User: An antibody Fv covers a patch of strands and loops, mostly near the C-terminus of a bacterial Peptidase S24/S26A/S26B/S26C domain-containing protein.

Target: MNKFERLKSELAQNGTGKMKAFGSSMLPILKSGSTLTFVRAEGYQIGDIVFCKVKGRYIDAHKVIKMDAHKGYLIANNHGHENGWTRIVYGKVVLGEYQHQVIYRSEVTGAK

Starting design: VH: QVQLVQSGAEVKKPGASVKVSCKASGYTFTSYFIHWVRQAPGQGLEWMGYIFPIIGKTKYHQNFKDRVTMTRDTSISTAYMELSRLRSDDTAVYYCARDNPRQGGNGGLDYWGQGTTVTVSS VL: DIVMSQSPSSLSASVGDRVTITCKSSQSLYFSFNKRNYLAWYQQKPGKSPKLLIYWASTRESGVPDRFSGSGSGTDFTLTISSLQPEDFATYYCQQLYSPYTFGQGTKLEIK

The two are predicted to dock like this:
């Protein structure tokens, strides 16, 4: 079972799950090799970093940048590259850890 | 408007347990770690641990991990700290405090509860 | 534990004086990912809760007068009060938030 299928199953069964994420697409918000904790939610908001499926491909941790009642959520990385619209979102990142340090927490909107 | 209001003073005998509450208001409770810090009379501040309320994740200082339990009830925006097998040197003021992540991690404890005095004596 | 050593343990000063309090850690508090030193300074008056003054070693908390400044990096940190006011007589604590979060023993600042 690949890591995306494991996380999907953990979120479905337990409402929470963990996965180590790799890549530079969410720098500087998330670092490659970070451990991400996800929770399943009933809905998601602009700014959430989500685990989702866009055009049949898993996206481990990209941002919701727009919402639409029919199309769902527009997903993009932190560098402006859009993945596309999806209605298939499995969970959002609530905690990111790198080298035993917290580097990300959801819902911190006033820290800019 | 951010406020942390703690439960009232407690007097306990050695061997008992105490549970202190910390009710948060004026912000999104689940988004911020809550730390517990104590201060014995005339002494400095001692970090005990924290909880991340959205997932219930805790981290305890090694000196307390066998005796402390930190919990929360997100429906009433309240964190709890329970210390068991109390001794006379557990006499202290116990504070809850909010950890401001600052989008870069660990930006200090920006709001503190008023403190809860726990006295342990025979 | 990272040991935090404050000096001096106490000092006497007059209104208008410049005061320097130091804090040394047994290990570096610098996190290279976000380039921050995880060191905070607090003020505590008798019978009151601590008040955050400085975070990330040198960033002043909102509402803190600019006579308070923090400096240092790695293991050596300094809190400076450039011109003491009557309301500044208190006990000052440093705290590391790198791993697990320990305080210095405090510095009591008294009126001369």
């Amino acid at each position: 079972m690949n890591k995306f299928e494991r996380l999907k199953s953990e979120l479905a069964q337990n409402g929470t799950g963990k996965m180590k994420a790799f890549g530079s697409s969410m720098l500087p918000i998330l670092k490659s090799g970070s451990t991400l904790t996800f929770v399943r939610a009933e809905g998601y908001q602009i700014g959430d970093i989500v685990f989702c499926k866009v055009k049949g491909r898993y996206i481990d941790a990209h941002k919701v940048i727009k919402m639409d009642a029919h199309k769902g959520y527009l997903i993009a990385n932190n560098h402006g590259h859009e993945n596309g619209w999806t209605r298939i979102v499995y969970g959002k990142v609530v905690l990111g850890e790198y080298q035993h340090q917290v580097i990300y927490r959801s819902e911190v909107t006033g820290a800019k | 408007q951010v406020q942390l209001v703690q439960s009232g003073a407690e007097v306990k005998k050695p061997g008992a347990s105490v549970k202190v509450s910390c009710k948060a208001s004026g912000y999104t409770f689940t988004s911020y770690f809550i730390h517990w810090v104590r201060q014995a009379p005339g002494q400095g501040l001692e970090w005990m641990g924290y909880i991340f309320p959205i997932i219930g994740k805790t981290k305890y200082h090694q000196n307390f991990k066998d005796r402390v339990t930190m919990t929360r009830d997100t429906s009433i925006s309240t964190a709890y700290m329970e210390l068991s097998r109390l001794r006379s040197d557990d006499t202290a003021v116990y504070y809850c405090a909010r950890d401001n992540p600052r989008q870069g991690g660990n930006g200090g404890l920006d709001y503190w509860g008023q403190g809860t005095t726990v006295t342990v004596s025979s | 534990d990272i040991v935090m050593s404050q000096s001096p343990s106490s000092l006497s000063a007059s209104v208008g004086d410049r005061v320097t309090i130091t804090c040394k850690s047994s290990q570096s508090l610098y996190f290279s990912f976000n380039k921050r030193n995880y060191l905070a300074w607090y003020q505590q008056k008798p019978g009151k809760s601590p008040k955050l003054l400085i975070y990330w070693a040198s960033t002043r908390e909102s509402g803190v007068p600019d006579r308070f400044s923090g400096s240092g990096s790695g293991t050596d940190f300094t809190l400076t009060i450039s011109s003491l006011q009557p309301e500044d007589f208190a006990t000052y604590y440093c705290q590391q938030l790198y791993s697990p979060y320990t305080f210095g023993q405090g510095t009591k600042l008294e009126i001369k």

What holds them together?

Reply: Every structure and binding effect here is a prediction, with no binder made or assayed. H: and L: mark the heavy and light chains, target residues have no prefix, and numbering is sequential along each chain.

The heavy chain covers hydrophobic V94, L95 and V102, with salt bridges from H:K57 to E97 and H:D99 to R105. Light-chain aromatics meet K31, Q101 and I103.

User: The first trial combines H:S31N, H:I55L and H:K57L. What happens?

Reply: H:S31 grazes S106 through V108, H:I55 rests on T37, and H:K57 pairs with E97. Predicted binding is much weaker, and no reliable pose emerges. Leucine cannot keep the salt bridge, a plausible cause, though the changes are not separated.

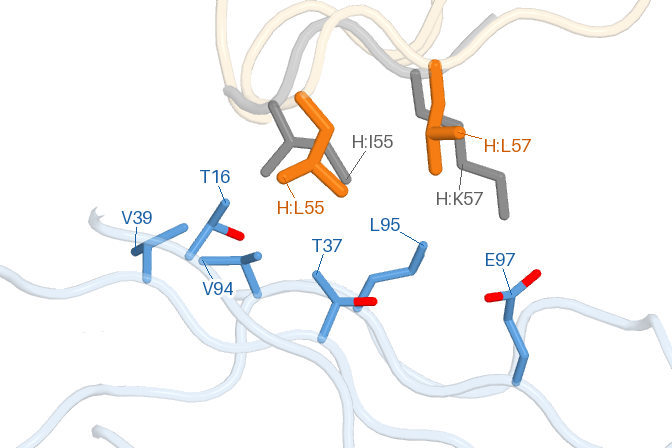
H:I55L and H:K57L near T37, L95 and E97, with old side chains gray, new ones orange and target residues blue. Only one of the repeated predictions is pictured each time, with dashes for its possible hydrogen bonds; the discussion ignores those that don't recur across predictions.

User: What about H:T28Y with H:F33K?

Reply: H:T28 has no stable contact, while H:F33 lies against V102 and R105. The pair gives far weaker predicted binding and an uncertain pose. Replacing a ring with a positive charge beside R105 is the likelier problem.

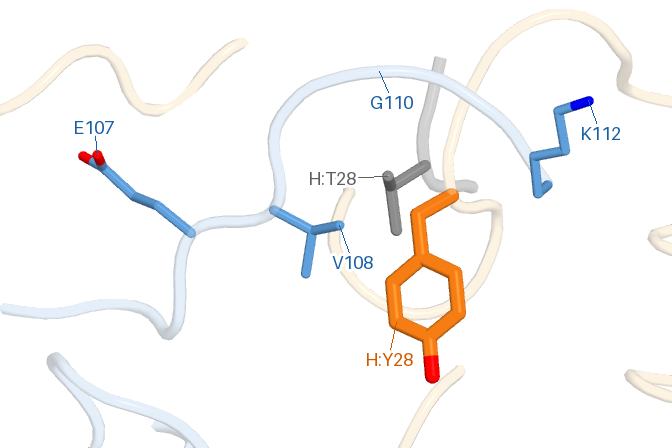
H:T28Y with E107, V108 and K112.

User: And H:G56S, H:R102K and L:L97D?

Reply: Only L:L97 reaches the target consistently, brushing Q101. Predicted binding weakens. With no dependable pose the cause is unclear, though aspartate may be costly to shield from water.

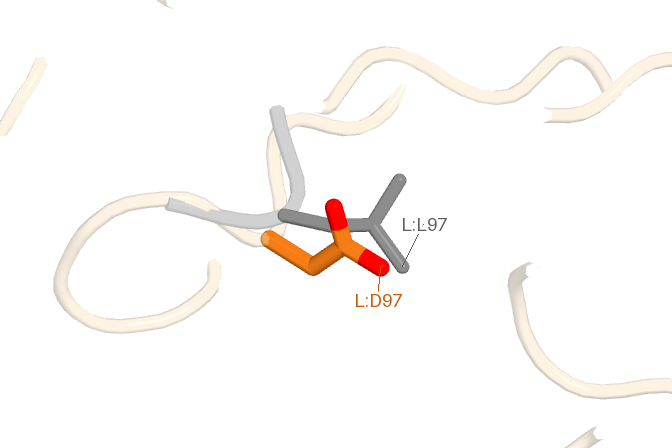
L:L97D, with no target residue near enough to show.

User: How do H:F52Y and H:G105S fare?

Reply: H:F52 covers V94 and L95, and H:G105 skims V102. Predicted binding is stronger, making this the running best. H:Y52 keeps that packing, reaches R105 and hydrogen-bonds to the V94 backbone. H:S105 lightly meets V102 and R105, and H:N106 gains a bond to R105, although H:F33 leaves L95. The added hydrogen bonds may explain the gain, which could come from either change.

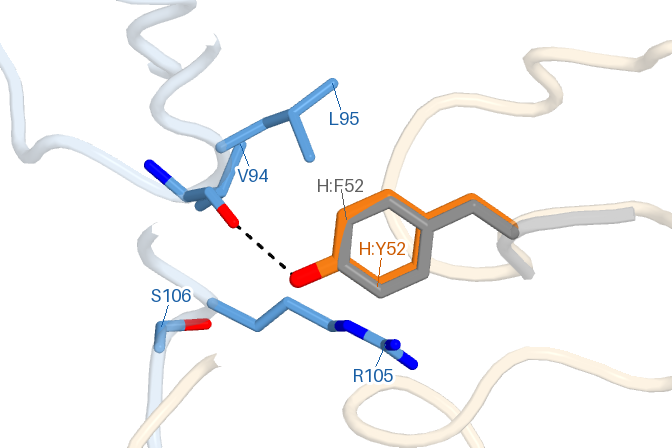
H:F52Y beside V94, L95 and R105.

User: What do H:Q103F and L:F31Y do?

Reply: H:Q103 grazes I103, and L:F31 sits against Q101 and I103. Predicted binding comes out weaker. H:F103 only brushes E107, L:Y31 loses Q101, and H:Y52 loses R105. The lost packing probably outweighs small gains elsewhere.

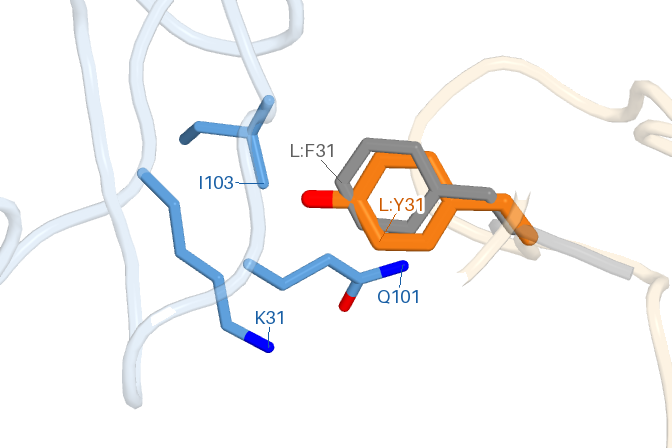
L:F31Y near K31, Q101 and I103, with the old binder overlaid on the new pose.

User: And H:Q103E alone?

Reply: This replaces the same glutamine at the edge of I103, and predicted binding is weaker. The glutamate finds no lasting partner, so it may bring a charge that nothing compensates.

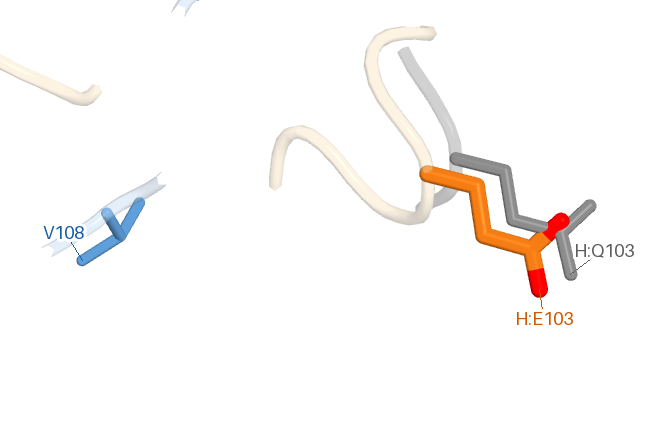
H:Q103E with V108.

User: What happens with H:N106V?

Reply: H:N106 hydrogen-bonds to R105. Valine makes predicted binding stronger and is kept. It only skims V102 and R105, but neighboring H:S105 now bonds to the V102 backbone. The branched side chain may settle the loop in a shape worth more than the lost bond.

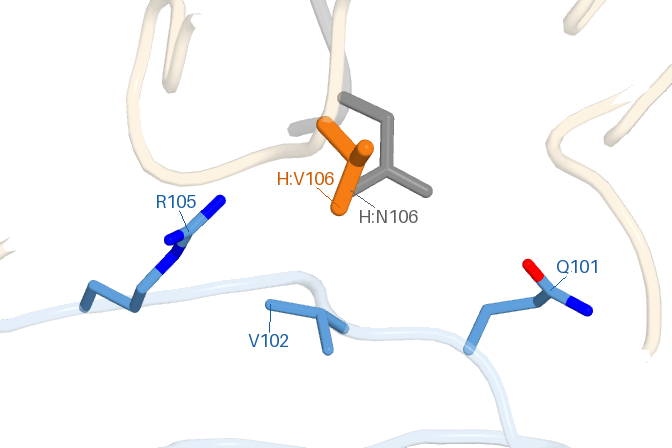
H:N106V near Q101, V102 and R105.

User: How about H:F33E and L:F33R?

Reply: H:F33 contacts V102 and R105, while L:F33 contacts K31 and I103. Predicted binding is much weaker, with no trustworthy pose. Charged side chains probably replace this packing poorly, even when glutamate could pair with R105.

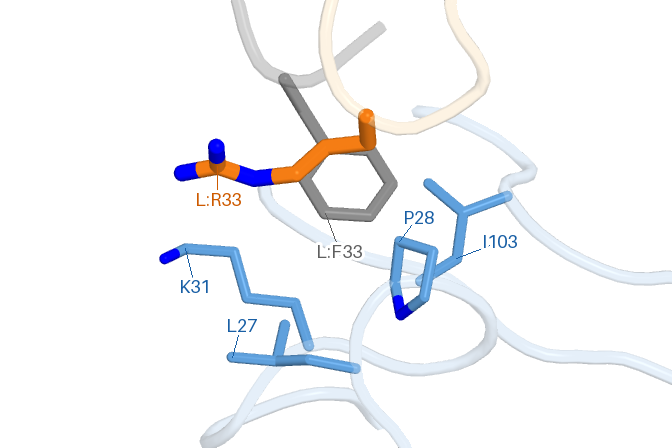
L:F33R among L27, P28, K31 and I103.

User: And H:I55L with L:Y98W?

Reply: H:I55 rests on T37, and L:Y98 holds Q101 through packing and its own backbone hydrogen bond. The result is weaker predicted binding. The pose shifts, and H:L55 adds V94 and L95, but L:W98 lacks the Q101 bond and H:S105 loses its V102 bond. Extra hydrophobic contact apparently does not repay those losses.

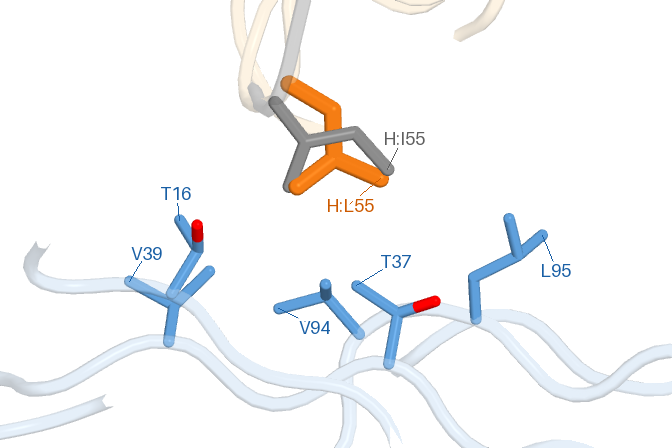
H:I55L beside T37, V94 and L95.

User: What of H:Q103E, L:Y98H and L:Y101W?

Reply: H:Q103 brushes I103, L:Y98 holds Q101, and L:Y101 has no regular target partner. Predicted binding becomes far weaker. L:H98 still packs against and bonds to Q101, but the other two make no stable contact, and the bond from H:S105 to V102 disappears. H:Q103E, already unfavorable alone, likely contributes.

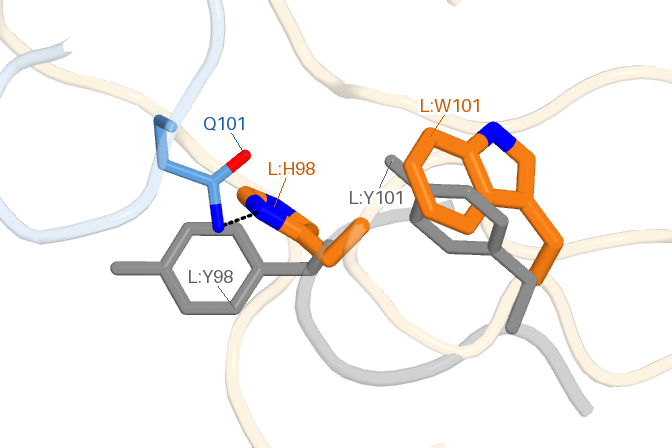
L:Y98H and L:Y101W with Q101.

User: Suppose L:Y98H comes with L:T59N and L:P100G?

Reply: Of the old residues, only L:Y98 engages the target, at Q101. Predicted binding strengthens, and all three changes enter the running best. L:H98 keeps the backbone bond to Q101, L:L97 adds another, and L:Y38 packs there too. L:N59 and L:G100 stay off the target. Glycine might let the loop fit around Q101, but this trial does not isolate it.

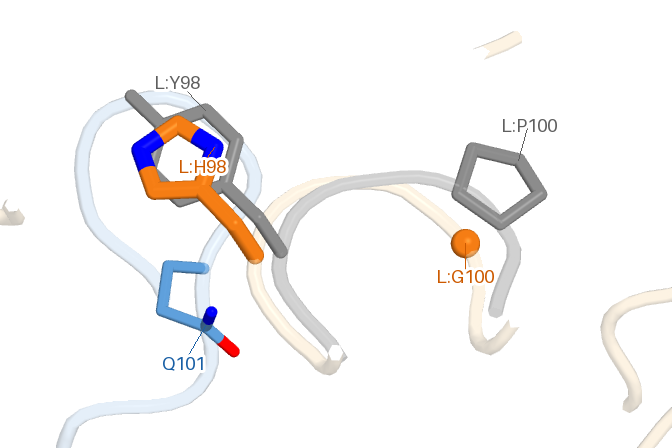
L:Y98H and L:P100G with Q101.

User: What follows from H:G104S and L:F33T?

Reply: H:G104 bonds backbone to backbone with Y104 and R105, and L:F33 lies against the target's K31, Y98 and I103. Much weaker predicted binding follows. In a shifted pose, H:S104 touches Y104 but bonds only to R105, and L:T33 meets P28 instead of the ring's partners. Disturbed backbone pairing and lost aromatic packing could both matter.

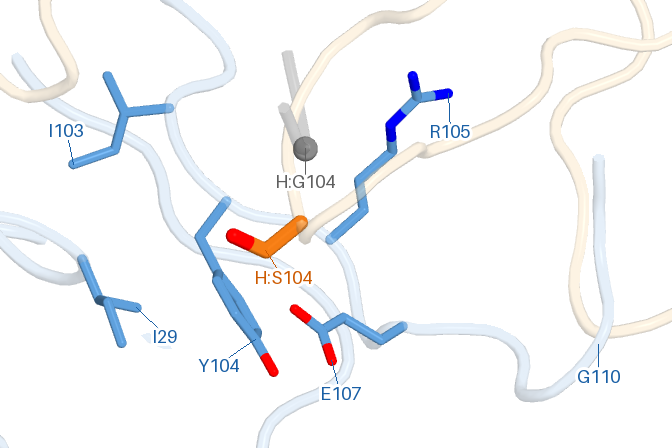
H:G104S near I103, Y104 and R105.

User: And H:R102K with L:H98R?

Reply: H:R102 has no persistent contact, and the L:H98 backbone bonds to Q101. Predicted binding is stronger, so both carry forward. L:R98 retains that bond and adds one to the Q99 backbone. Arginine's reach is the likelier explanation, since H:K102 stays clear of the target, though the two are not separated.

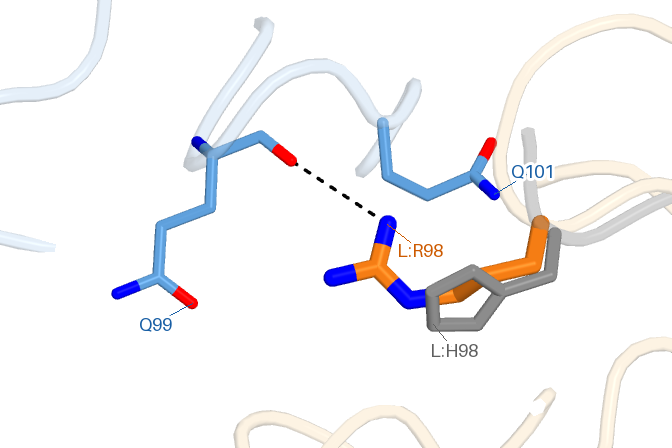
L:H98R beside Q99 and Q101.

User: What does H:S31F do?

Reply: The serine skims R105 through V108. Predicted binding is about the same, so the running best stands. Phenylalanine lies against E107 and V108, suggesting that extra packing at this rim is worth little.

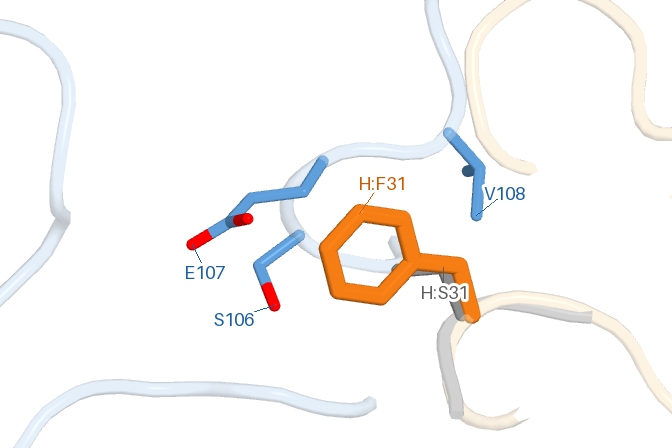
H:S31F near S106, E107 and V108.

User: And H:P101A?

Reply: The proline rests against R105. Predicted binding hardly moves, and proline stays. Alanine only grazes R105 while H:Y52 regains packing on V94, so the loss may be minor or offset.

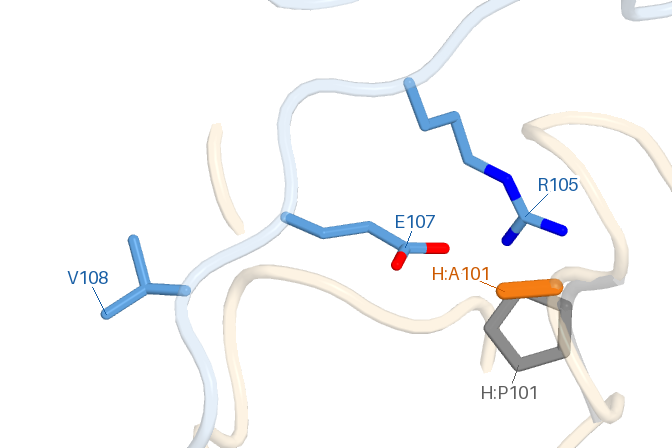
H:P101A with R105, E107 and V108.

User: How do H:Y52K and L:F31L compare?

Reply: H:Y52 bonds to V94 and contacts L95 and R105, while L:F31 covers the target's Y98, Q101 and I103. Predicted binding is far weaker. H:K52 keeps L95 and pairs with E97, but H:K57 loses its own bridge there. L:L31 meets only Q99 and Q101. Two rings and a hydrogen bond seem to be traded for no net salt bridge.

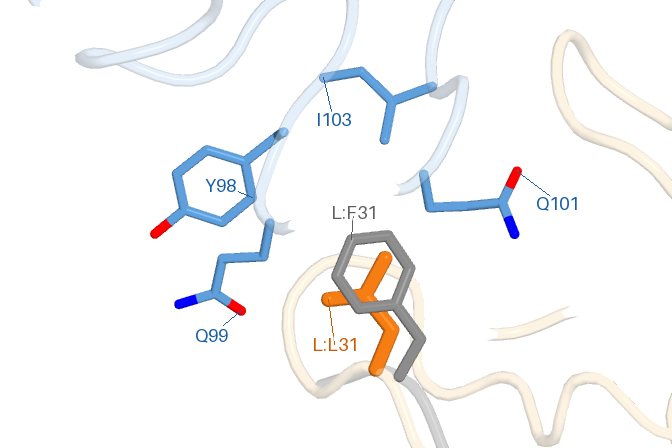
L:F31L among target residues Y98, Q99, Q101 and I103.

User: What about H:I55Y, H:S105A and H:V106Q?

Reply: H:I55 touches T37, H:S105 bonds to V102 and R105, and H:V106 brushes those two and Q101. Together the changes leave predicted binding much weaker. H:Y55 spreads over T16, T37, V39 and V94, and H:Q106 meets V102, but H:A105 makes neither hydrogen bond. Losing those bonds may outweigh the broader packing.

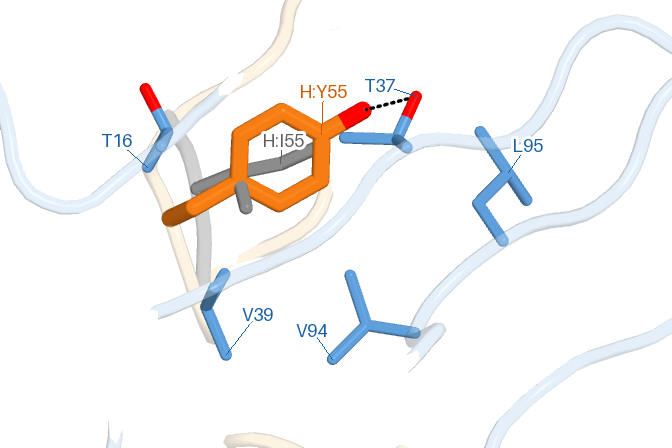
H:I55Y beside T16, T37, V39 and V94.

User: Which design is best overall?

Reply: It carries H:F52Y, H:R102K, H:G105S, H:N106V, L:T59N, L:Y98R and L:P100G. Its predicted binding is far stronger than the starting design's, with a confidently modelled interface.

Final design: VH: QVQLVQSGAEVKKPGASVKVSCKASGYTFTSYFIHWVRQAPGQGLEWMGYIYPIIGKTKYHQNFKDRVTMTRDTSISTAYMELSRLRSDDTAVYYCARDNPKQGSVGGLDYWGQGTTVTVSS VL: DIVMSQSPSSLSASVGDRVTITCKSSQSLYFSFNKRNYLAWYQQKPGKSPKLLIYWASNRESGVPDRFSGSGSGTDFTLTISSLQPEDFATYYCQQLRSGYTFGQGTKLEIK

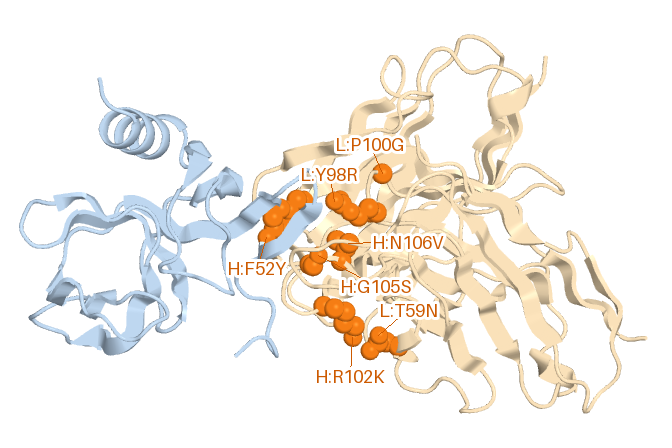
The final complex, with the target pale blue, the binder pale orange and side chains differing from the start as orange spheres.

User: What does this target want from a binder?

Reply: The predictions favor hydrogen bonds to its exposed backbone: H:Y52 to V94, H:S105 to V102 and L:R98 to Q99. They also favor backbone bonds from L:L97 and L:R98 to Q101, valine at H:106 and probably glycine at H:104.

Around these, they favor keeping the rings of H:F33, L:F31 and L:F33 over Q101 to I103, hydrophobic H:I54 and H:I55 against V94 and T37, and the salt bridges from H:K57 to E97 and H:D99 to R105. Most of this evidence comes from combined changes, and H:I54 and H:D99 are never varied.

They disfavor replacing interface rings with charged or smaller side chains, placing glutamate at H:103, and adding bulk at the expense of hydrogen bonds.